Q: The target is a stress responsive A/B barrel domain from Aeromonadales: MIKHVVMWKFKEGTEAQMNQFLDGLRGLVGQIEVLKSLEVGANINPKEKFSASLICEFDSMEDLNSYATDPRHVAVASICKDITLERVAVDFEE

The starting nanobody is: DVQLQESGGGLVQAGGSLRLSCAASGSGERVFMRGWWRQAPGKEREFVARIIFGNSKYLADSVKGRFTISIDSAENTLALQMNRLKPEDTAVYYCFAISPDFYWGQGTQVTVSS

Co-folded model of the target and the binder:
């Protein structure tokens, strides 16, 4: 089981567009078969600098790569393209 | 269900322009994002442009400054104005909508000759 963890920092004043992006990600569960689970949320701690984080699961790295290029995922990802300042990610096996 | 129909594709010389249209029909659901993909022969689908709620626009770097995305004031028609076309823009262009399900059209061929 592969865990895909992402964190984003978004431009100030873009909370509404960020929330559209996060809701779009939640909507991918059940549409993209290889996406086994997804949890995503906005940061609630004002001392931390990142705006949101995601954890999702795949059966293999091949499935993660298939998800990454799925047109539905690419469309949702486009929502945050013009508001993203930083993106970091870690993929690990559990 | 939302149904999408593209039009406006064709053959054009490099440096020329085309305007694609995408008519939306169907009952009931709120569409919160509309946009365009394209797929050239032997390549993966490439994101082109999108509008969220008809007001926030984003275009891919490869077309920024040359293409414009808009929604007609009647709000049933999404448009892609393509200027200064290059042979690299040759592809089938698909419109899409999210509501919260994904919908896309049959595609329209754009061919740019050198």
């Amino acid at each position: 089981m592969i865990k895909h963890v992402v964190m984003w920092k978004f431009k100030e004043g873009t909370e509404a567009q960020m929330n559209q992006f996060l809701d779009g990600l939640r909507g991918l569960v059940g549409q993209i078969e290889v996406l086994k689970s997804l949890e995503v949320g906005a940061n609630i701690n004002p001392k931390e600098k990142f705006s949101a984080s995601l954890i999702c699961e795949f059966d293999s790295m091949e499935d993660l790569n298939s998800y990454a290029t799925d047109p539905r995922h690419v469309a949702v990802a486009s929502i945050c393209k013009d508001i993203t300042l930083e993106r970091v990610a870690v993929d690990f096996e559990e | 269900d939302v149904q999408l129909q593209e039009s406006g594709g064709g053959l054009v010389q490099a440096g020329g322009s085309l305007r694609l249209s995408c008519a939306a029909s169907g009952s009931g659901e709120r569409v919160f994002m509309r946009g365009w993909w394209r797929q050239a022969p032997g390549k993966e689908r490439e994101f082109v442009a999108r509008i969220i709620f008809g007001n926030s626009k984003y275009l891919a770097d490869s077309v920024k400054g040359r293409f414009t995305i808009s929604i007609d004031s009647a709000e049933n028609t999404l448009a892609l104005q393509m200027n200064r076309l290059k042979p690299e823009d040759t592809a089938v262009y698909y419109c899409f909508a999210i509501s919260p399900d994904f919908y896309w059209g049959q595609g329209t061929q754009v061919t740019v000759s050198s």

How does it sit?

A: The interfaces are predicted and the binding changes computed from them, so nothing here is measured. Numbering is sequential along each chain, with no antibody scheme. The binder's M33, W37, R45, F47, F96 and W104 lie along the target helix spanning P71 to K81. In CDR2, R50, I52 and Y58 gather near that helix's end, while F102 in CDR3 lies between it and target L28.

Q: Binder R50 hydrogen-bonds to the backbone of target S78 and I79 and forms a salt bridge with D82. Does R50->S gain or lose affinity?

A: It loses a great deal of predicted affinity, and the mutant cannot be placed reliably. Serine is probably too short to reach that backbone, and it has no charge to offer D82.

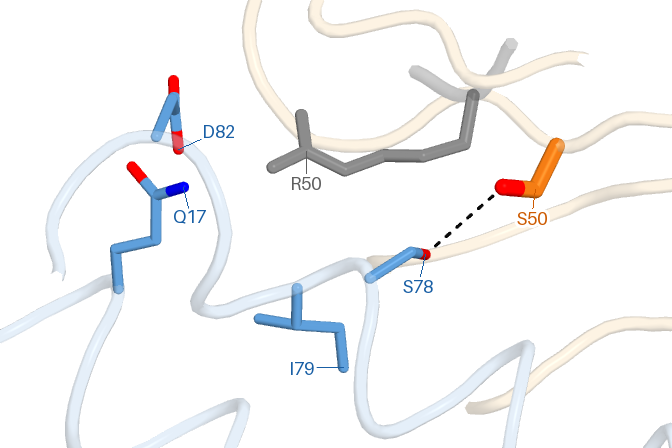
R50->S beside target S78, I79 and D82, with the old side chain gray, the new one orange and target residues blue. Here and below, any dashes link polar atoms that lie close in one sampled model; some don't hold up in repeat predictions, and the text doesn't count them.

Q: Binder I52 rests against target Q17 and I79, and Y58 against K81 and D82. Does R50->K/I52->L/Y58->A make a weaker binder?

A: Yes, it is predicted to be far weaker, with no dependable pose. Lysine keeps the charge but lacks arginine's spread of hydrogen-bond donors, and alanine removes a ring, though no single mutation can be blamed.

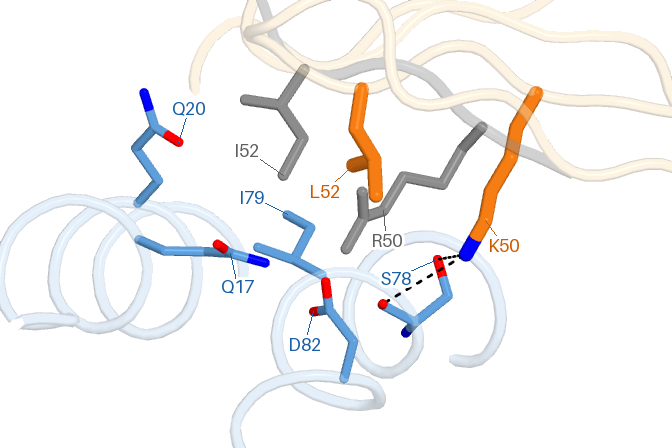
R50->K/I52->L near target Q17, S78, I79 and D82.

Q: Binder S56 in CDR2 only grazes target Q17 and D82. How does S56->N alter recognition?

A: Predicted recognition is about unchanged, so the start remains the running best. The longer asparagine hydrogen-bonds to Q17, which may do little more than replace bonds to water.

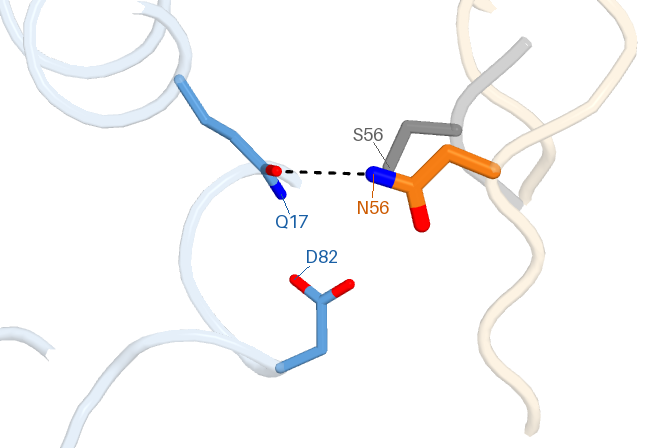
S56->N beside target Q17 and D82.

Q: Binder Y58 lies on target K81 and D82, F96 meets A75, and I98 brushes A75 and V76. Judge Y58->H/F96->M/I98->M: does binding drop?

A: Yes, modelled binding drops steeply. No reliable pose emerges to explain it, but replacing two large aromatics may weaken the packing along the helix.

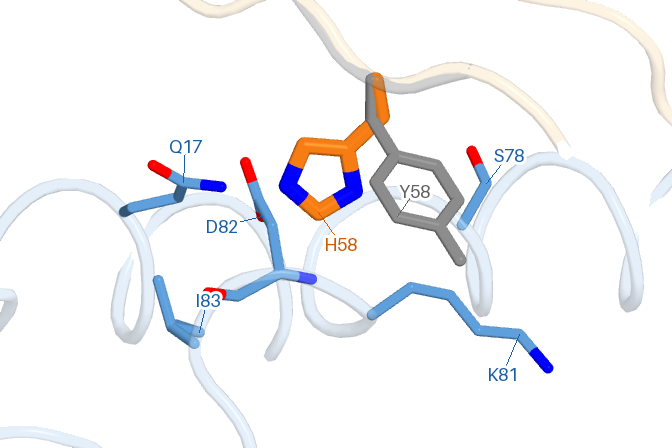
Y58->H, laid onto the earlier design's pose, near target K81 and D82.

Q: Binder F102 contacts target L28, Q31, R72 and V76, and D101 skims Q31. With Y58 changed too, does Y58->N/D101->H/F102->E gain or lose affinity?

A: It is predicted to lose heavily, and its placement is uncertain. A charged glutamate plausibly suits the greasy L28 and V76 poorly, although the other mutations may contribute.

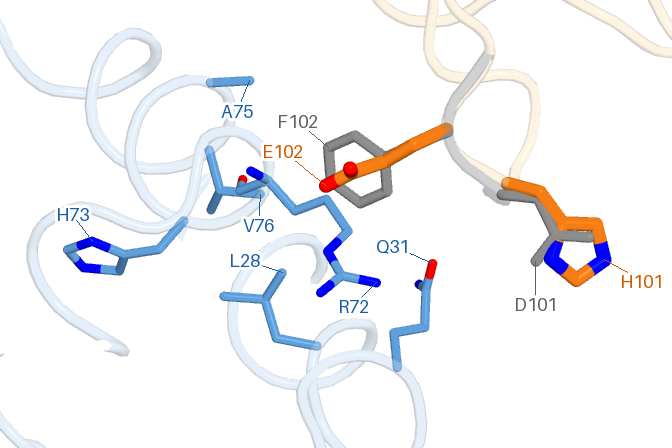
D101->H/F102->E, laid onto the earlier design's pose, near target L28, Q31, R72 and V76.

Q: Binder K57 lightly touches target D82, and S56 and D101 are similarly peripheral. Does S56->N/K57->T/D101->P weaken the binder?

A: No, it is predicted to be stronger, and becomes the running best. N56 hydrogen-bonds to target Q17, while T57 and P101 remain marginal contacts. Binder F32 gains a backbone hydrogen bond to target Q20, I52 meets Q20 and F53 meets A16, though F102 leaves Q31. Since S56->N alone is neutral, the other mutations probably matter, perhaps through proline stiffening CDR3.

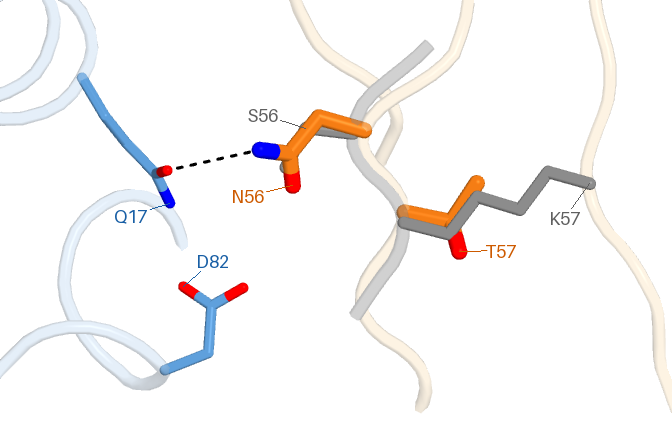
S56->N/K57->T beside target Q17 and D82.

Q: Binder F53 now covers target A16, Q17 and Q20, Y58 still meets K81 and D82, and F102 touches L28, R72 and A75. How does F53->G/Y58->D/F102->L alter recognition?

A: Computed recognition worsens greatly. D58 forms a salt bridge with target K81, but G53 has no lasting contact and L102 keeps only R72. Binder R50 also loses its bond to target I79. One new charge pair apparently cannot replace three rings.

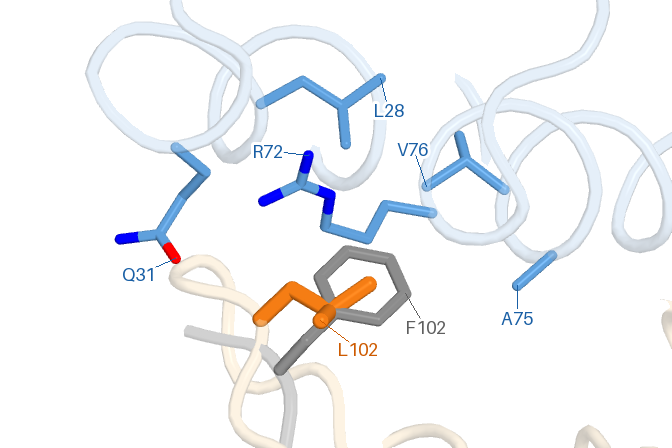
F102->L among target L28, R72, A75 and V76.

Q: Binder M33 sits on target A75 and I79, I52 on Q17 and Q20, and F102 as before. Judge M33->V/I52->T/F102->L: does binding drop?

A: Yes, it falls sharply in the prediction, leaving no trustworthy pose. All three side chains shrink, so lost packing is a reasonable guess.

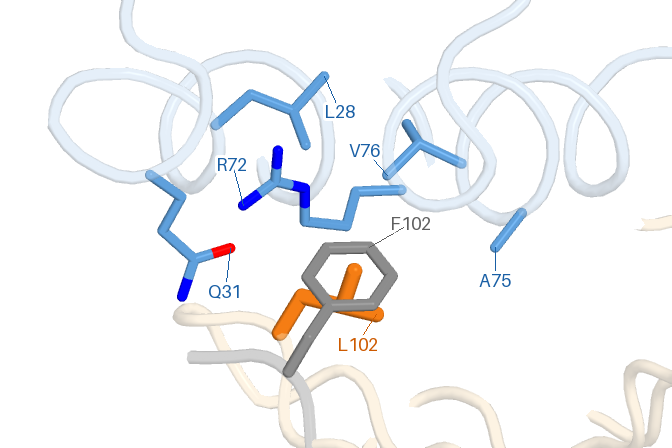
F102->L with target L28, Q31, R72, A75 and V76.

Q: Binder R30 in CDR1 has no stable target contact, and I98 just reaches target V76. Does R30->N/I98->L gain or lose affinity?

A: It gains predicted affinity, and both mutations carry forward. N30 stays free of steady contact, and L98 grazes target G24 and V76. Binder F47 picks up target A75, while F32 loses its bond to Q20 and W104 leaves P71. These contacts do not clearly explain the gain.

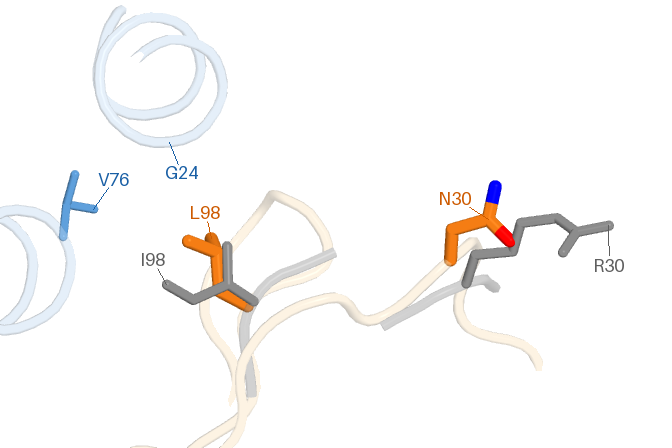
R30->N/I98->L with target G24 and V76.

Q: Binder R50 still holds target S78, I79 and D82, and I52 leans on Q17 and I79. Does R50->H/I52->T make a weaker binder?

A: Yes, much weaker by prediction, and without a settled pose. Histidine is shorter than arginine and mostly neutral, so it probably cannot span that network. Threonine may also cost packing.

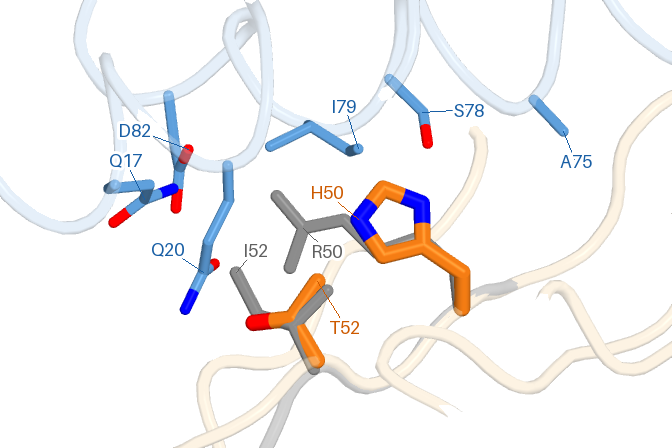
R50->H/I52->T, laid onto the earlier design's pose, near target Q17, S78, I79 and D82.

Q: Binder F32 in CDR1 rests on target G24. How does F32->L alter recognition?

A: Modelled recognition improves, making this the running best. L32 lies against target D23, and its backbone hydrogen-bonds to Q20. The smaller side chain may let the loop settle more comfortably against this helix.

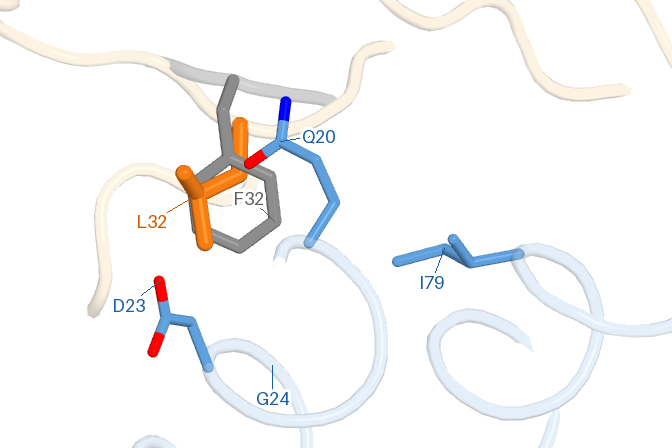
F32->L beside target Q20, D23 and G24.

Q: Binder F102 now covers target R72, A75 and V76. Judge F102->V: does binding drop?

A: Yes, predicted binding drops a long way. V102 reaches only R72, and binder L32 loses target D23, although L98 gains V76 and W104 regains P71. Being hydrophobic seems insufficient here without the ring's reach and breadth.

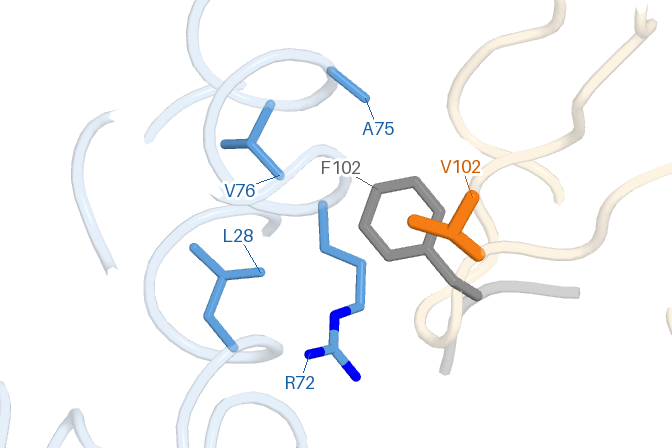
F102->V among target L28, R72, A75 and V76.

Q: Binder P100 in CDR3 sits against target G27. Does P100->Y gain or lose affinity?

A: It loses computed affinity, even though Y100 keeps G27, contacts target D23 and hydrogen-bonds to its backbone. The contacts do not account for the loss. Perhaps proline's rigidity holds the loop in a useful shape.

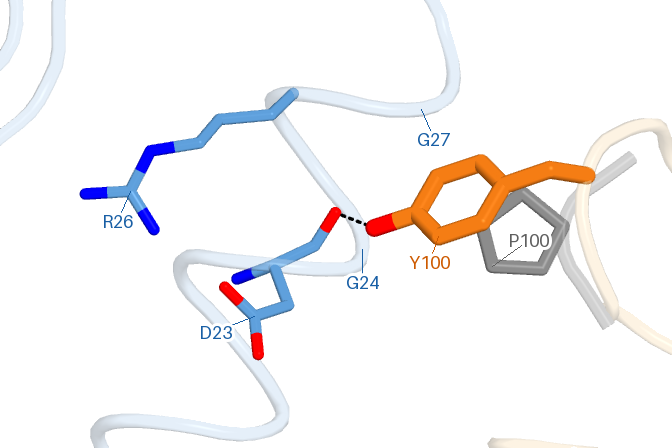
P100->Y near target D23 and G27.

Q: Binder M33 contacts target A75 and I79, P100 contacts G27, and N55 in CDR2 has no steady partner. Does M33->I/N55->T/P100->R weaken the binder?

A: Yes, it is expected to be weaker. I33 touches target Q20 and I79, T55 stays unengaged, and R100 keeps G27 while adding a salt bridge and hydrogen bond to D23. However, binder L32 loses target Q20 and D23, and F53 loses A16. Those losses, or removing proline again, may outweigh the gains.

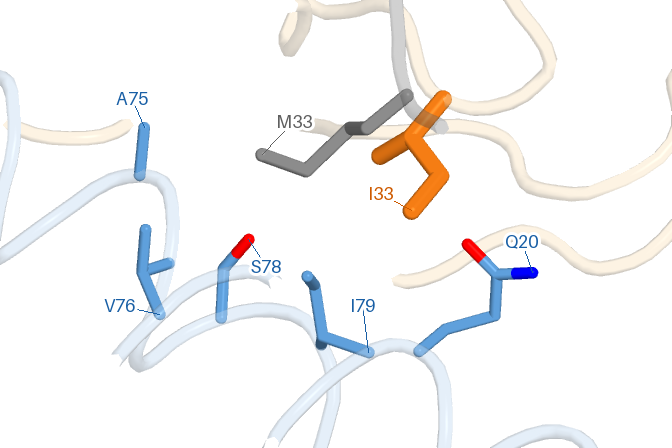
M33->I near target Q20, A75 and I79.

Q: Binder R50 and Y58 hold the target's S78 to D82 stretch, and F96 touches A75. How does R50->N/Y58->F/F96->G alter recognition?

A: Predicted recognition becomes far worse. N50 hydrogen-bonds to target S78 and the A75 backbone, F58 shifts to S78 and I79, and G96 loses steady contact. Giving up the D82 salt bridge and the ring over A75 is a likely cost.

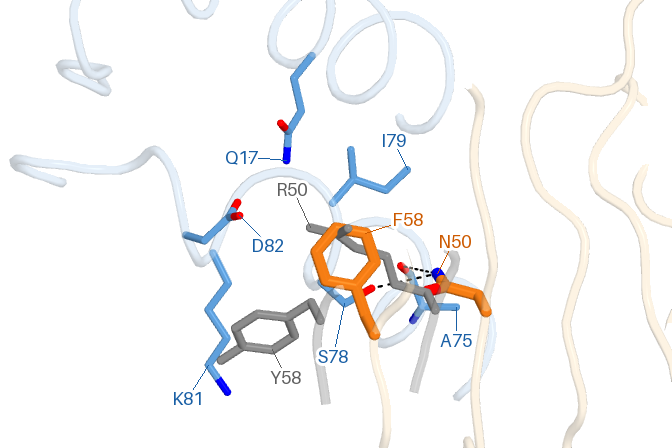
R50->N/Y58->F near target A75, S78, I79, K81 and D82.

Q: Binder L32 engages target Q20 and D23, and Y58 lies on K81 and D82. Judge L32->F/Y58->N: does binding drop?

A: Yes, modelled binding drops greatly. F32 touches Q20 without the backbone bond, and N58 only skims target S78 and K81. This undoes a favorable mutation, and losing tyrosine's broad face probably adds to the damage.

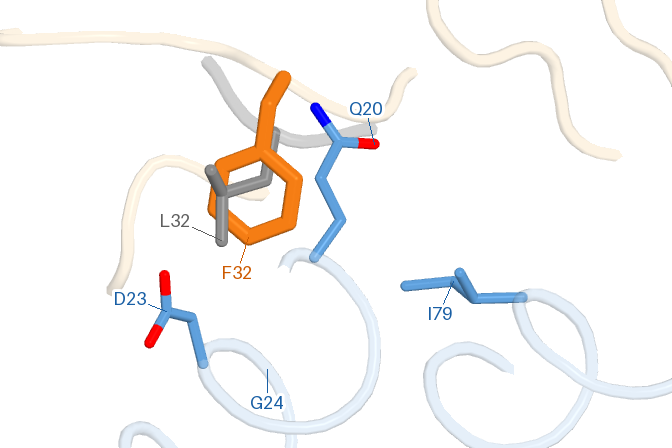
L32->F beside target Q20, D23 and G24.

Q: Which design is best overall?

A: The one carrying R30->N/F32->L/S56->N/K57->T/I98->L/D101->P: DVQLQESGGGLVQAGGSLRLSCAASGSGENVLMRGWWRQAPGKEREFVARIIFGNNTYLADSVKGRFTISIDSAENTLALQMNRLKPEDTAVYYCFALSPPFYWGQGTQVTVSS

It is predicted to bind far better than the start, with moderate confidence in its interface.

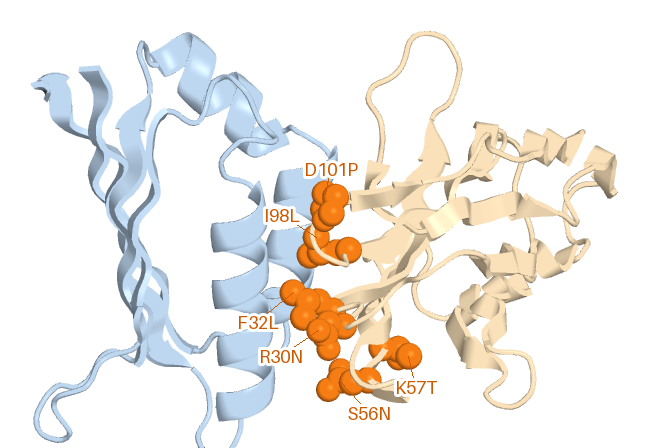
The final complex, target pale blue and binder pale orange, with side chains that differ from the start as orange spheres.

Q: What does this target want from a binder?

A: The predictions favor two binder anchors: arginine at 50, reaching target D82 and the S78 and I79 backbone, and phenylalanine at 102, covering R72, A75 and V76. They also favor keeping binder Y58 against target K81 and D82, and the hydrophobic bulk of binder M33, I52, F53 and F96, though those positions change only in combination.

At the binder's edge, they prefer leucine over phenylalanine at 32 and proline at 100, with N56, T57 and P101 favored as a group, and N30 and L98 as a pair. They argue against shrinking the anchors, or trading aromatic packing and proline for extra hydrogen bonds and salt bridges.